The target is the glycosyl transferase family 28 C-terminal domain-containing protein from Alphaproteobacteria.

Target sequence: MIFASVGSMLPFDRFVQAVDEWAAQNPQEEVFIQIGEGAYEPRHAPFVRMMPHQEYRRRLEECTLFVAHVGMGSILQGLEIRKQMLLMPRRAELKEHTTDHQLHTADRFRHTPGLMIVDDVPALHAAMTRLLAEPLAPSEGISPHAQPALIAKVADFLRTGRTIRN

Starting minibinder sequence: QLANFDFDNPEHKEILSKLLEENYDDFLSISYSRLIEILAKEMGIDLDKDEEKADFLYDFVNDF

Predicted starting complex, target first:
């Protein structure tokens, strides 16, 4: 079972089409795709644009392989439950994001156990096939403990920002 | 007052985006559940009772 996700807003048609093409070549494998705002609608895999968080979490917990963009929420949710992840970064030059922020995030996690980062469609297809047969070693997870300084920054920033705007 | 955070307000969304961007590495160091809990508390969102607002927050962080 593969759960693929690009989030609910930014298009990532290159990724969605690649996953759908892999599903066409592997009809024995169950694939579900969250496609967000993209124009490409899968022809072989079932899909939705948006889903409630409870459904997203259920699909993430039940999948054998999580395939996603290199987003903060995607990475953190997979690490929290030690789900193996196959990630493809959005590219600013392809108008998939306003910046190459996801390339920076990808470099940070490139050597993290439990996830694999690929840069193109042939690599994505090869990894999807490989990781169903030979799963990644599980990640070490991620800390539930937030530093008090971070908590204080959140409180101060949100309060100060609204005060300034008013 | 975080109790008046409005996901339909572009200025409020910009404030949240800047918070996440400016502290990106710190937020990547903690679990998703803890990150959501911290944000929801300061934004006045009851994750169990405010399902629509909770889903907007989840979507915002998931898309970031």
């Amino acid at each position: 079972m593969i759960f693929a996700s690009v989030g609910s807003m930014l298009p990532f048609d290159r990724f969605v089409q690649a996953v759908d093409e892999w599903a066409a070549q592997n009809p024995q494998e169950e694939v579900f795709i969250q496609i967000g705002e993209g124009a490409y609608e899968p022809r072989h895999a079932p899909f939705v644009r948006m889903m409630p968080h409870q459904e997203y979490r259920r699909r993430l917990e039940e999948c054998t392989l999580f395939v996603a963009h290199v987003g903060m929420g995607s990475i953190l949710q997979g690490l929290e439950i030690r789900k193996q992840m196959l990630l493809m970064p959005r590219r600013a030059e392809l108008k998939e994001h306003t910046t190459d922020h996801q390339l920076h995030t990808a470099d940070r996690f490139r050597h993290t156990p439990g996830l694999m980062i690929v840069d193109d469609v042939p690599a994505l297809h090869a990894a999807m096939t490989r990781l169903l047969a030979e799963p990644l070693a599980p990640s070490e997870g991620i800390s539930p403990h937030a530093q008090p300084a971070l908590i204080a920054k959140v409180a101060d920033f949100l309060r100060t920002g609204r005060t300034i705007r008013n | 007052q975080l109790a008046n955070f409005d996901f339909d307000n572009p200025e409020h969304k910009e404030i949240l985006s800047k918070l996440l961007e400016e502290n990106y590495d710190d937020f990547l160091s903690i679990s998703y559940s803890r990150l959501i809990e911290i944000l929801a508390k300061e934004m006045g969102i009851d994750l169990d009772k405010d399902e629509e607002k909770a889903d907007f927050l989840y979507d915002f962080v998931n898309d970031f």

Every structure and change in binding described here was computed rather than measured.

The predicted verdict on Lys18Phe and Asn23Trp in the binder was weaker binding. Phe18 kept lysine's contact with target Phe157 and removed a positive charge near target Arg165, while Trp23 lay against target Leu150 and Lys153, which asparagine had only grazed. These apparent gains did not explain the decline, though hydrogen bonds shifted elsewhere. The starting binder remained the parent sequence, the best so far and the basis for the next design.

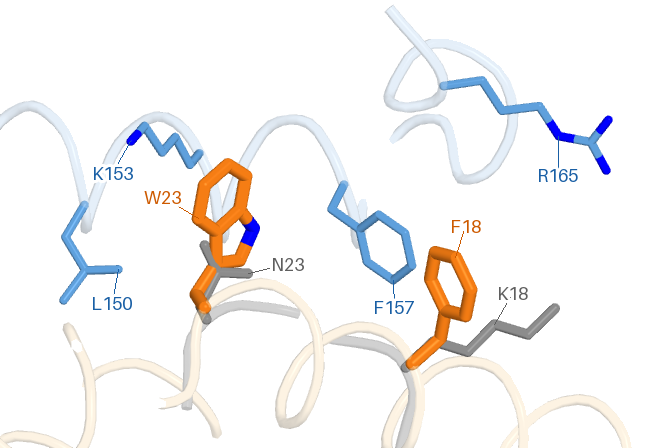
Asn23Trp and Lys18Phe near target Leu150, Lys153, Phe157 and Arg165, with old side chains gray, new ones orange and target residues blue. In every panel, a dashed line is a polar contact in that particular model; only those that persist from model to model count as bonds in the text.

Applied to this binder, Asp26Trp and Tyr58Phe were predicted to be detrimental. Trp26 reached beyond target Leu150 to Ala149 and Lys153, and Phe58 stayed on target His53 without the hydroxyl. Binder Leu28 lost target Leu76, a possible cost, and neither mutation was kept.

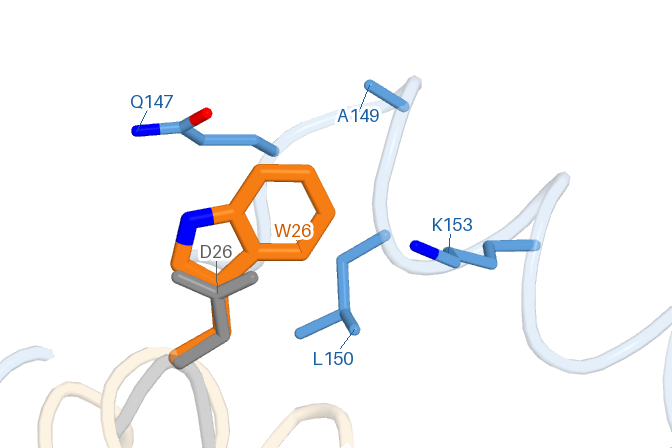
Asp26Trp beside target Ala149, Leu150 and Lys153.

For the design with Ser29Phe and Arg34Lys, computed affinity fell far below that of the parent sequence. Phe29 only skimmed target Ile142 and Ser143, as serine had, so its greasy ring probably found little shelter. Lys34 touched target Ala146 instead of Pro144. Both were dropped.

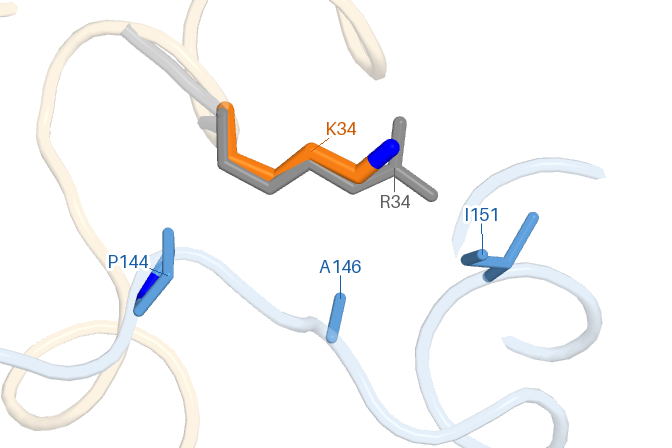
Arg34Lys near target Pro144, Ala146 and Ile151.

The complex bearing binder mutations Tyr32Asp and Val61Ala was predicted to be far looser, and could not be modelled reliably. Tyr32 had rested against target His53, Gly73, Leu76 and Gln77, and Val61 against target Met72. Shrinking both plausibly removed important packing, and the parent sequence stood.

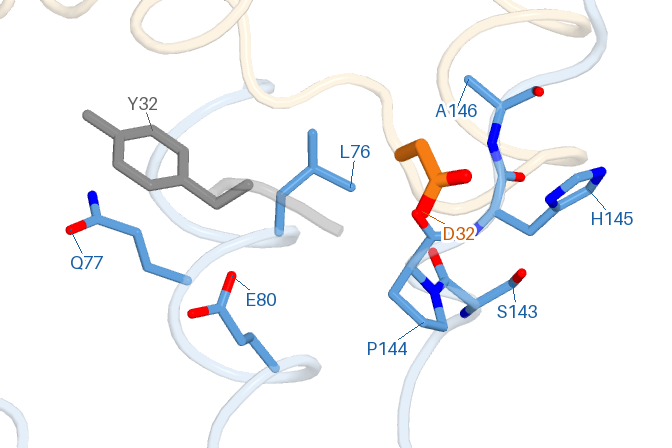
Tyr32Asp superimposed on the parent sequence's pose, near target Leu76, Gln77 and Glu80.

Carrying Leu2Ile, Tyr32Gln and Asp55Glu, the binder was expected to attach far less firmly, and the design was discarded. Leu2 had hydrogen-bonded through its backbone to target Arg162, and Asp55 to the backbone of target His53. No dependable structure emerged; losing the Tyr32 ring was again a suspect, though not an isolated one.

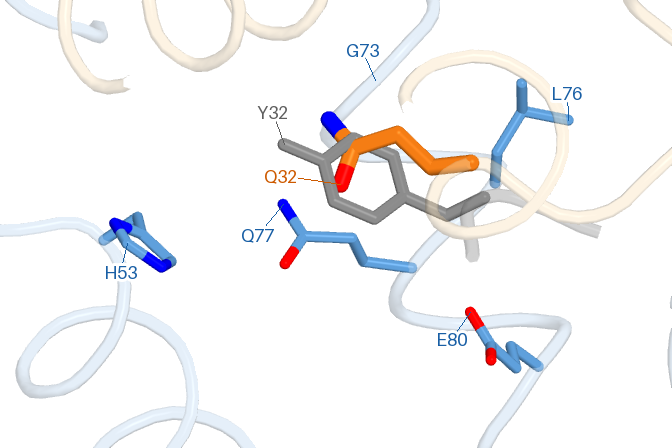
Tyr32Gln among target His53, Gly73, Leu76, Gln77 and Glu80.

For Glu22Asp and Leu28Tyr, the computed verdict was roughly steady binding, so neither was adopted. The shorter Asp22 lost target Phe157. Tyr28 retained target Met72, Leu76 and Phe109, exchanged Arg108 for Ile75 and Thr105, and hydrogen-bonded to the Met72 backbone. This largely hydrophobic patch apparently had room for a ring, although gains and losses may have cancelled.

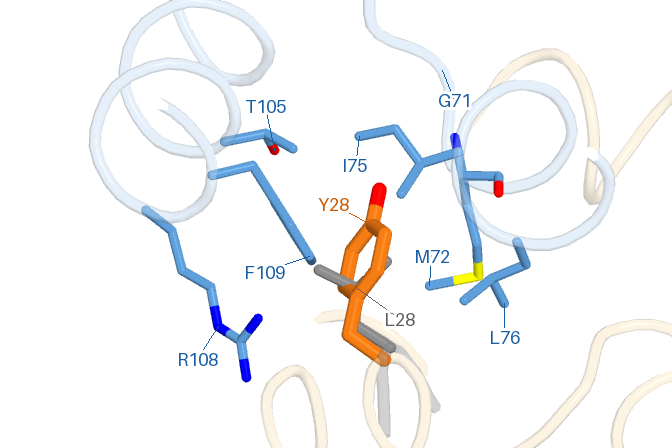
Leu28Tyr among target Met72, Ile75, Leu76, Thr105 and Phe109.

Introduced together, Gln1Gly and Ile15Leu were predicted to be about neutral, leaving the parent sequence in place. Gly1 gave up a marginal contact with target Arg162. Leu15 also lost that arginine but held target Phe157 and Gly161, consistent with a swap between similar hydrophobic side chains.

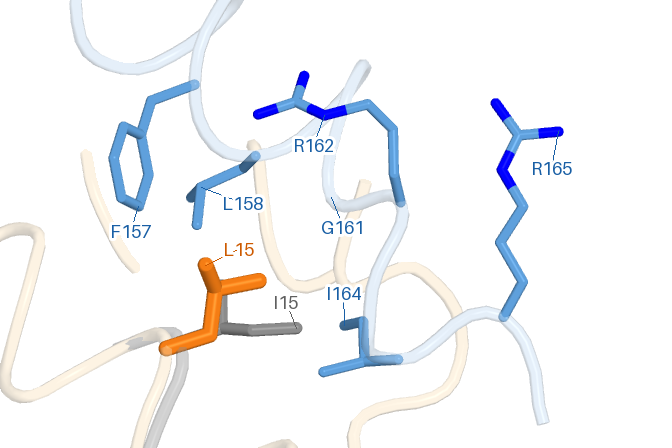
Ile15Leu near target Phe157, Gly161 and Arg162.

With Ile15Leu, Ser29Lys and Ser33Thr, predicted affinity increased, and this design became the parent sequence. Leu15 again met target Phe157 and Gly161, Lys29 stayed at the fringe of the interface, and Thr33 preserved serine's backbone and side-chain hydrogen bonds to target Glu80. Those contacts explained little. Elsewhere, binder Phe64 gained packing against target Met72 and a backbone hydrogen bond to target His101, which may have helped.

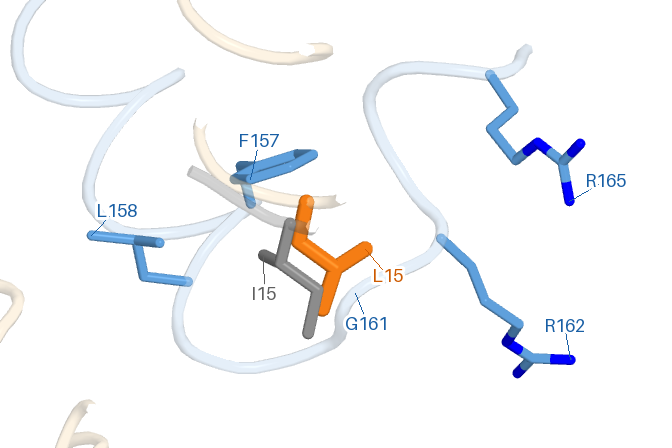
Ile15Leu alongside target Phe157, Leu158 and Gly161.

With Leu15Tyr, Asn23Gln and Glu42Leu in the binder, the modelled complex was far looser. Tyr15 kept target Phe157 but lost Gly161, and Gln23 shifted from target Leu150 to Lys153. Leu42 touched target Val154, Ala155 and Leu158 just as glutamate had, so its hydrophobicity brought no new partners. Packing lost at binder Leu28, Arg34 and Ile38 suggested a wider disturbance, and the mutations were dropped.

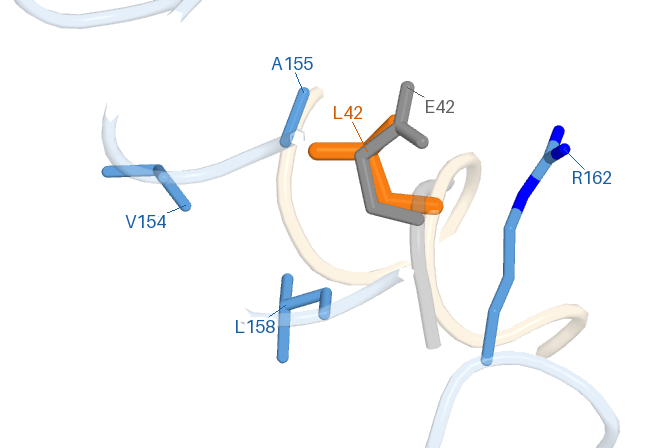
Glu42Leu beside target Val154, Ala155 and Leu158.

Bearing Leu19Ile and Tyr58Lys, the binder was predicted to hold less firmly, and neither mutation was retained. Ile19 added target Leu158 to Val154 and Phe157. Lys58 still reached target His53, but a flexible, charged chain may have suited histidine less than a flat ring did. Binder Asp55 also lost its hydrogen bond to that histidine's backbone.

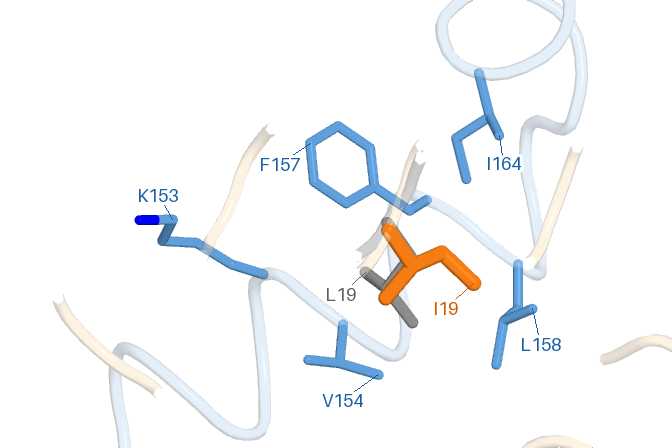
Leu19Ile near target Val154, Phe157 and Leu158.

The prediction for Thr33Glu and Asn62Gln was much worse binding, with no trustworthy placement of the binder. Glu33 replaced a hydroxyl bonded to target Glu80 with a negative charge that would probably repel it. Asn62 had touched target Gly73 and hydrogen-bonded to target His69 and Gln77, an arrangement a longer amide might upset. Both were rejected.

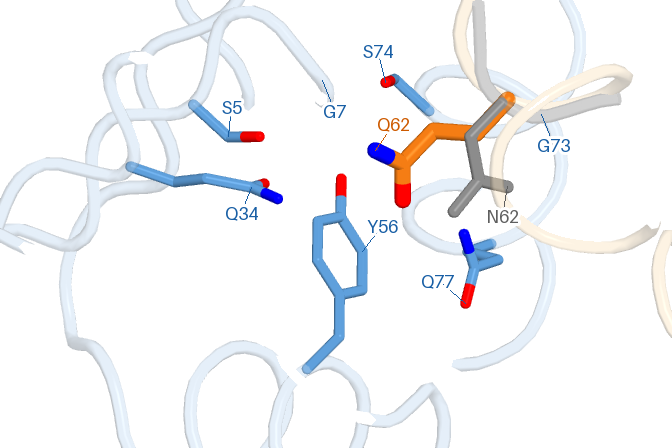
Asn62Gln near target Gly73, Ser74 and Gln77.

Applied to the parent sequence, Glu22Val and Arg34Leu were computed to be roughly neutral and were not kept. Val22 brushed target Phe157, where glutamate had no lasting contact in this parent. Leu34 moved from target Pro144 to His145 and Ala146, suggesting that this loop did not require a positive partner.

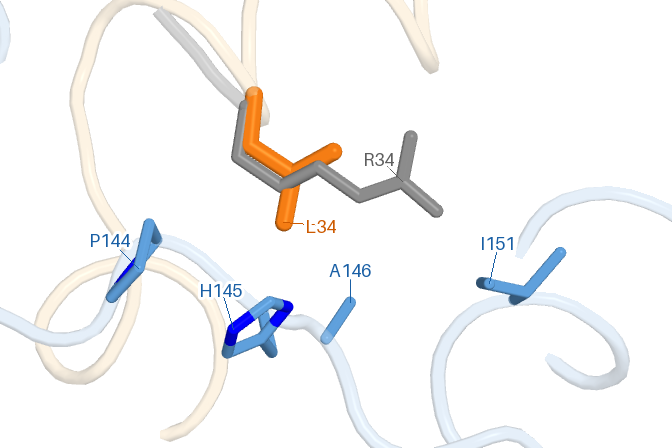
Arg34Leu beside target Pro144, His145 and Ala146.

For the Phe60Val and Asn62Thr design, predicted affinity dropped sharply, no reliable complex was found, and the parent sequence stood. The short, branched Thr62 may have been unable to reproduce asparagine's hydrogen bond to target Gln77. Phe60 had made no consistent target contact, but might have supported the binder's own fold.

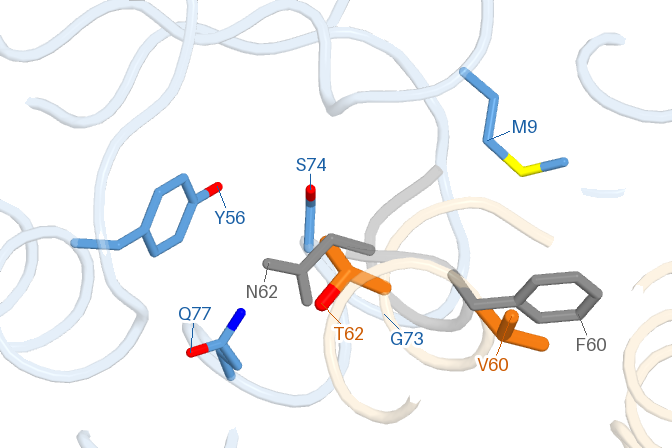
Asn62Thr and Phe60Val with target Met9, Tyr56, Gly73 and Gln77.

The complex with binder mutations Thr33Ser and Asp59Ser was predicted to be about as tight as before, so neither was carried forward. Ser33 maintained the hydrogen bonds to target Glu80, implying that either small hydroxyl residue could serve. Ser59 lost aspartate's hydrogen bond to target Ser8 at little apparent cost.

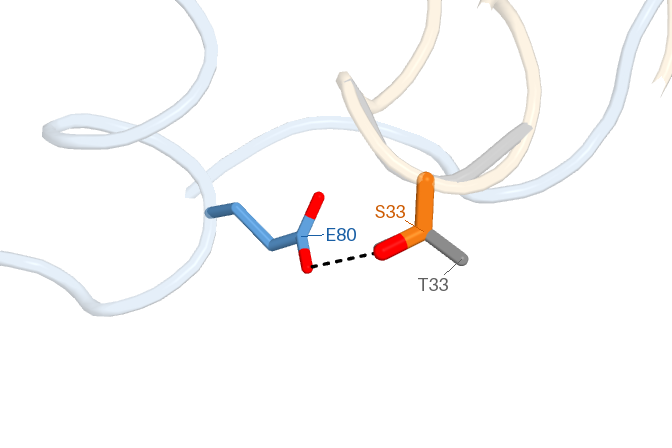
Thr33Ser next to target Glu80.

Carrying Leu15Tyr, Glu22Phe and Asp63Tyr, the binder was expected to attach much more weakly, and the design was set aside. Tyr15 added target Arg165 and a hydrogen bond to the Gly161 backbone, while Phe22 gained target Phe157. Tyr63, however, exchanged aspartate's hydrogen bonds to the backbone of target Ser8 and Met9 for packing against Met9 and Leu10. That loop may prefer a carboxylate, though Tyr15 had also appeared in an earlier large decline.

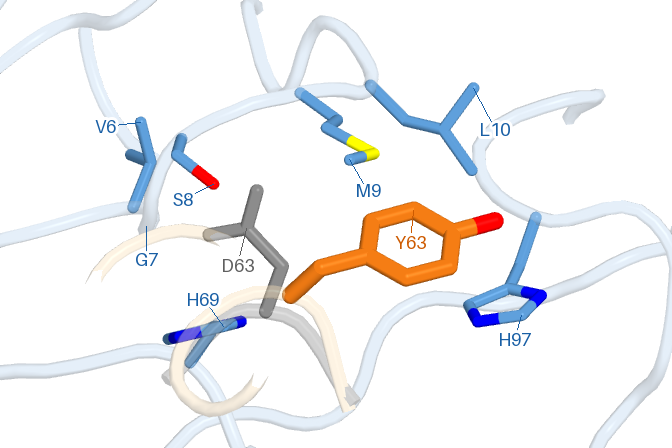
Asp63Tyr near target Gly7, Ser8, Met9 and Leu10.

The computed verdict on Asn23Phe and Asp55Glu was improved binding, making this the new parent sequence. Where asparagine had touched only target Leu150, Phe23 also reached Lys153, Val154 and Phe157, plausibly covering more of that largely hydrophobic helix face. The longer Glu55 kept the hydrogen bond to the target His53 backbone and added packing against Pro52 and His53. Either mutation, or both, could have been responsible.

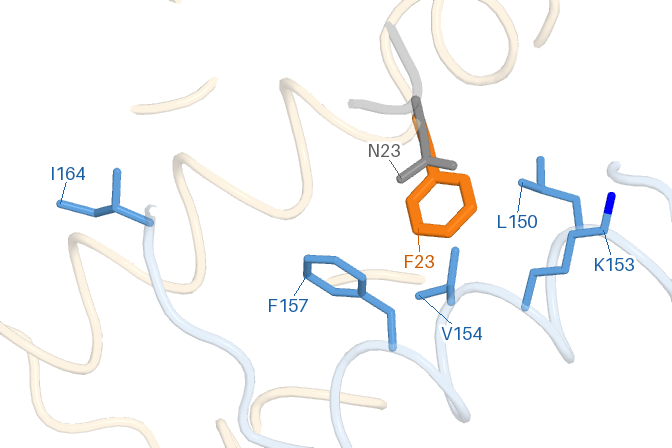
Asn23Phe among target Leu150, Lys153, Val154 and Phe157.

Applied to this binder, Tyr32Arg and Phe64Gly were predicted to be highly detrimental, gave no credible bound structure, and were discarded. Arginine probably could not reproduce tyrosine's fit against target His53, Gly73, Leu76 and Gln77, while glycine removed the ring that had rested on target Met72.

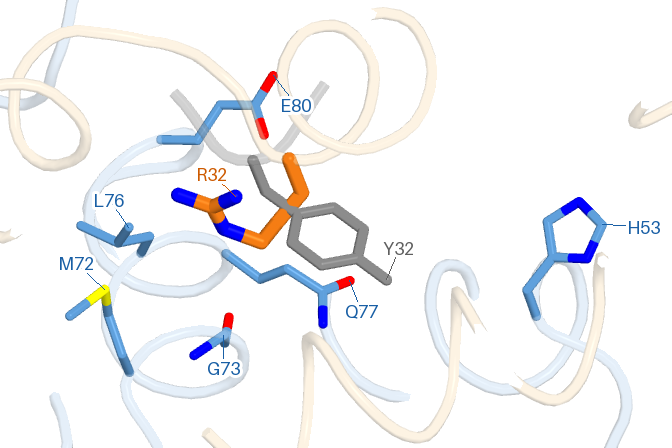
Tyr32Arg among target His53, Gly73, Leu76 and Gln77.

The best design combined Ile15Leu, Asn23Phe, Ser29Lys, Ser33Thr and Asp55Glu, and was predicted to bind far better than the starting binder.

Final sequence: QLANFDFDNPEHKELLSKLLEEFYDDFLKISYTRLIEILAKEMGIDLDKDEEKAEFLYDFVNDF

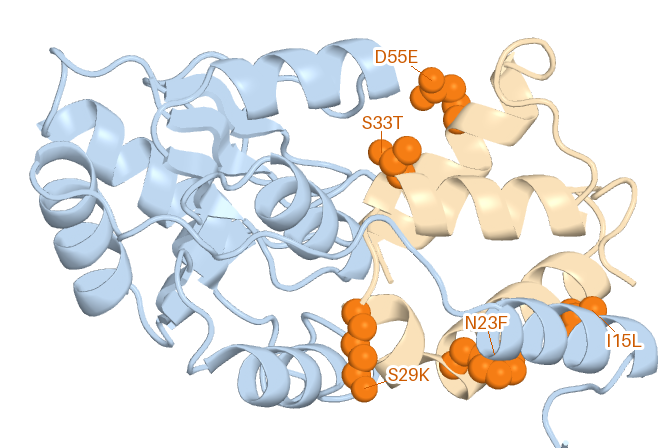
The final complex, with the target pale blue, the binder pale orange and side chains that differ from the start as orange spheres.

Overall, the predictions favored hydrophobic coverage of the target helix spanning Leu150 to Leu158, supplied by binder Leu15, Leu19, Phe23 and Phe27, and of the patch around target Met72, supplied by binder Tyr24, Leu28, Val61 and Phe64. They also favored binder Tyr32 against target Leu76 and Gln77, with binder Glu55 and Tyr58 at target His53. The preferred polar partners on the binder were a small hydroxyl at 33 for target Glu80, asparagine at 62 for target Gln77, and aspartate at 63 for the backbone of target Ser8 and Met9.

The predictions disfavored designs that replaced binder Tyr32, Asn62 or Asp63, or introduced glutamate at 33 or tyrosine at 15. Extra bulk was no guarantee: tryptophan at 23 or 26 added contacts in designs predicted to bind worse. Because mutations always came in groups, each of these single-position preferences remained an inference.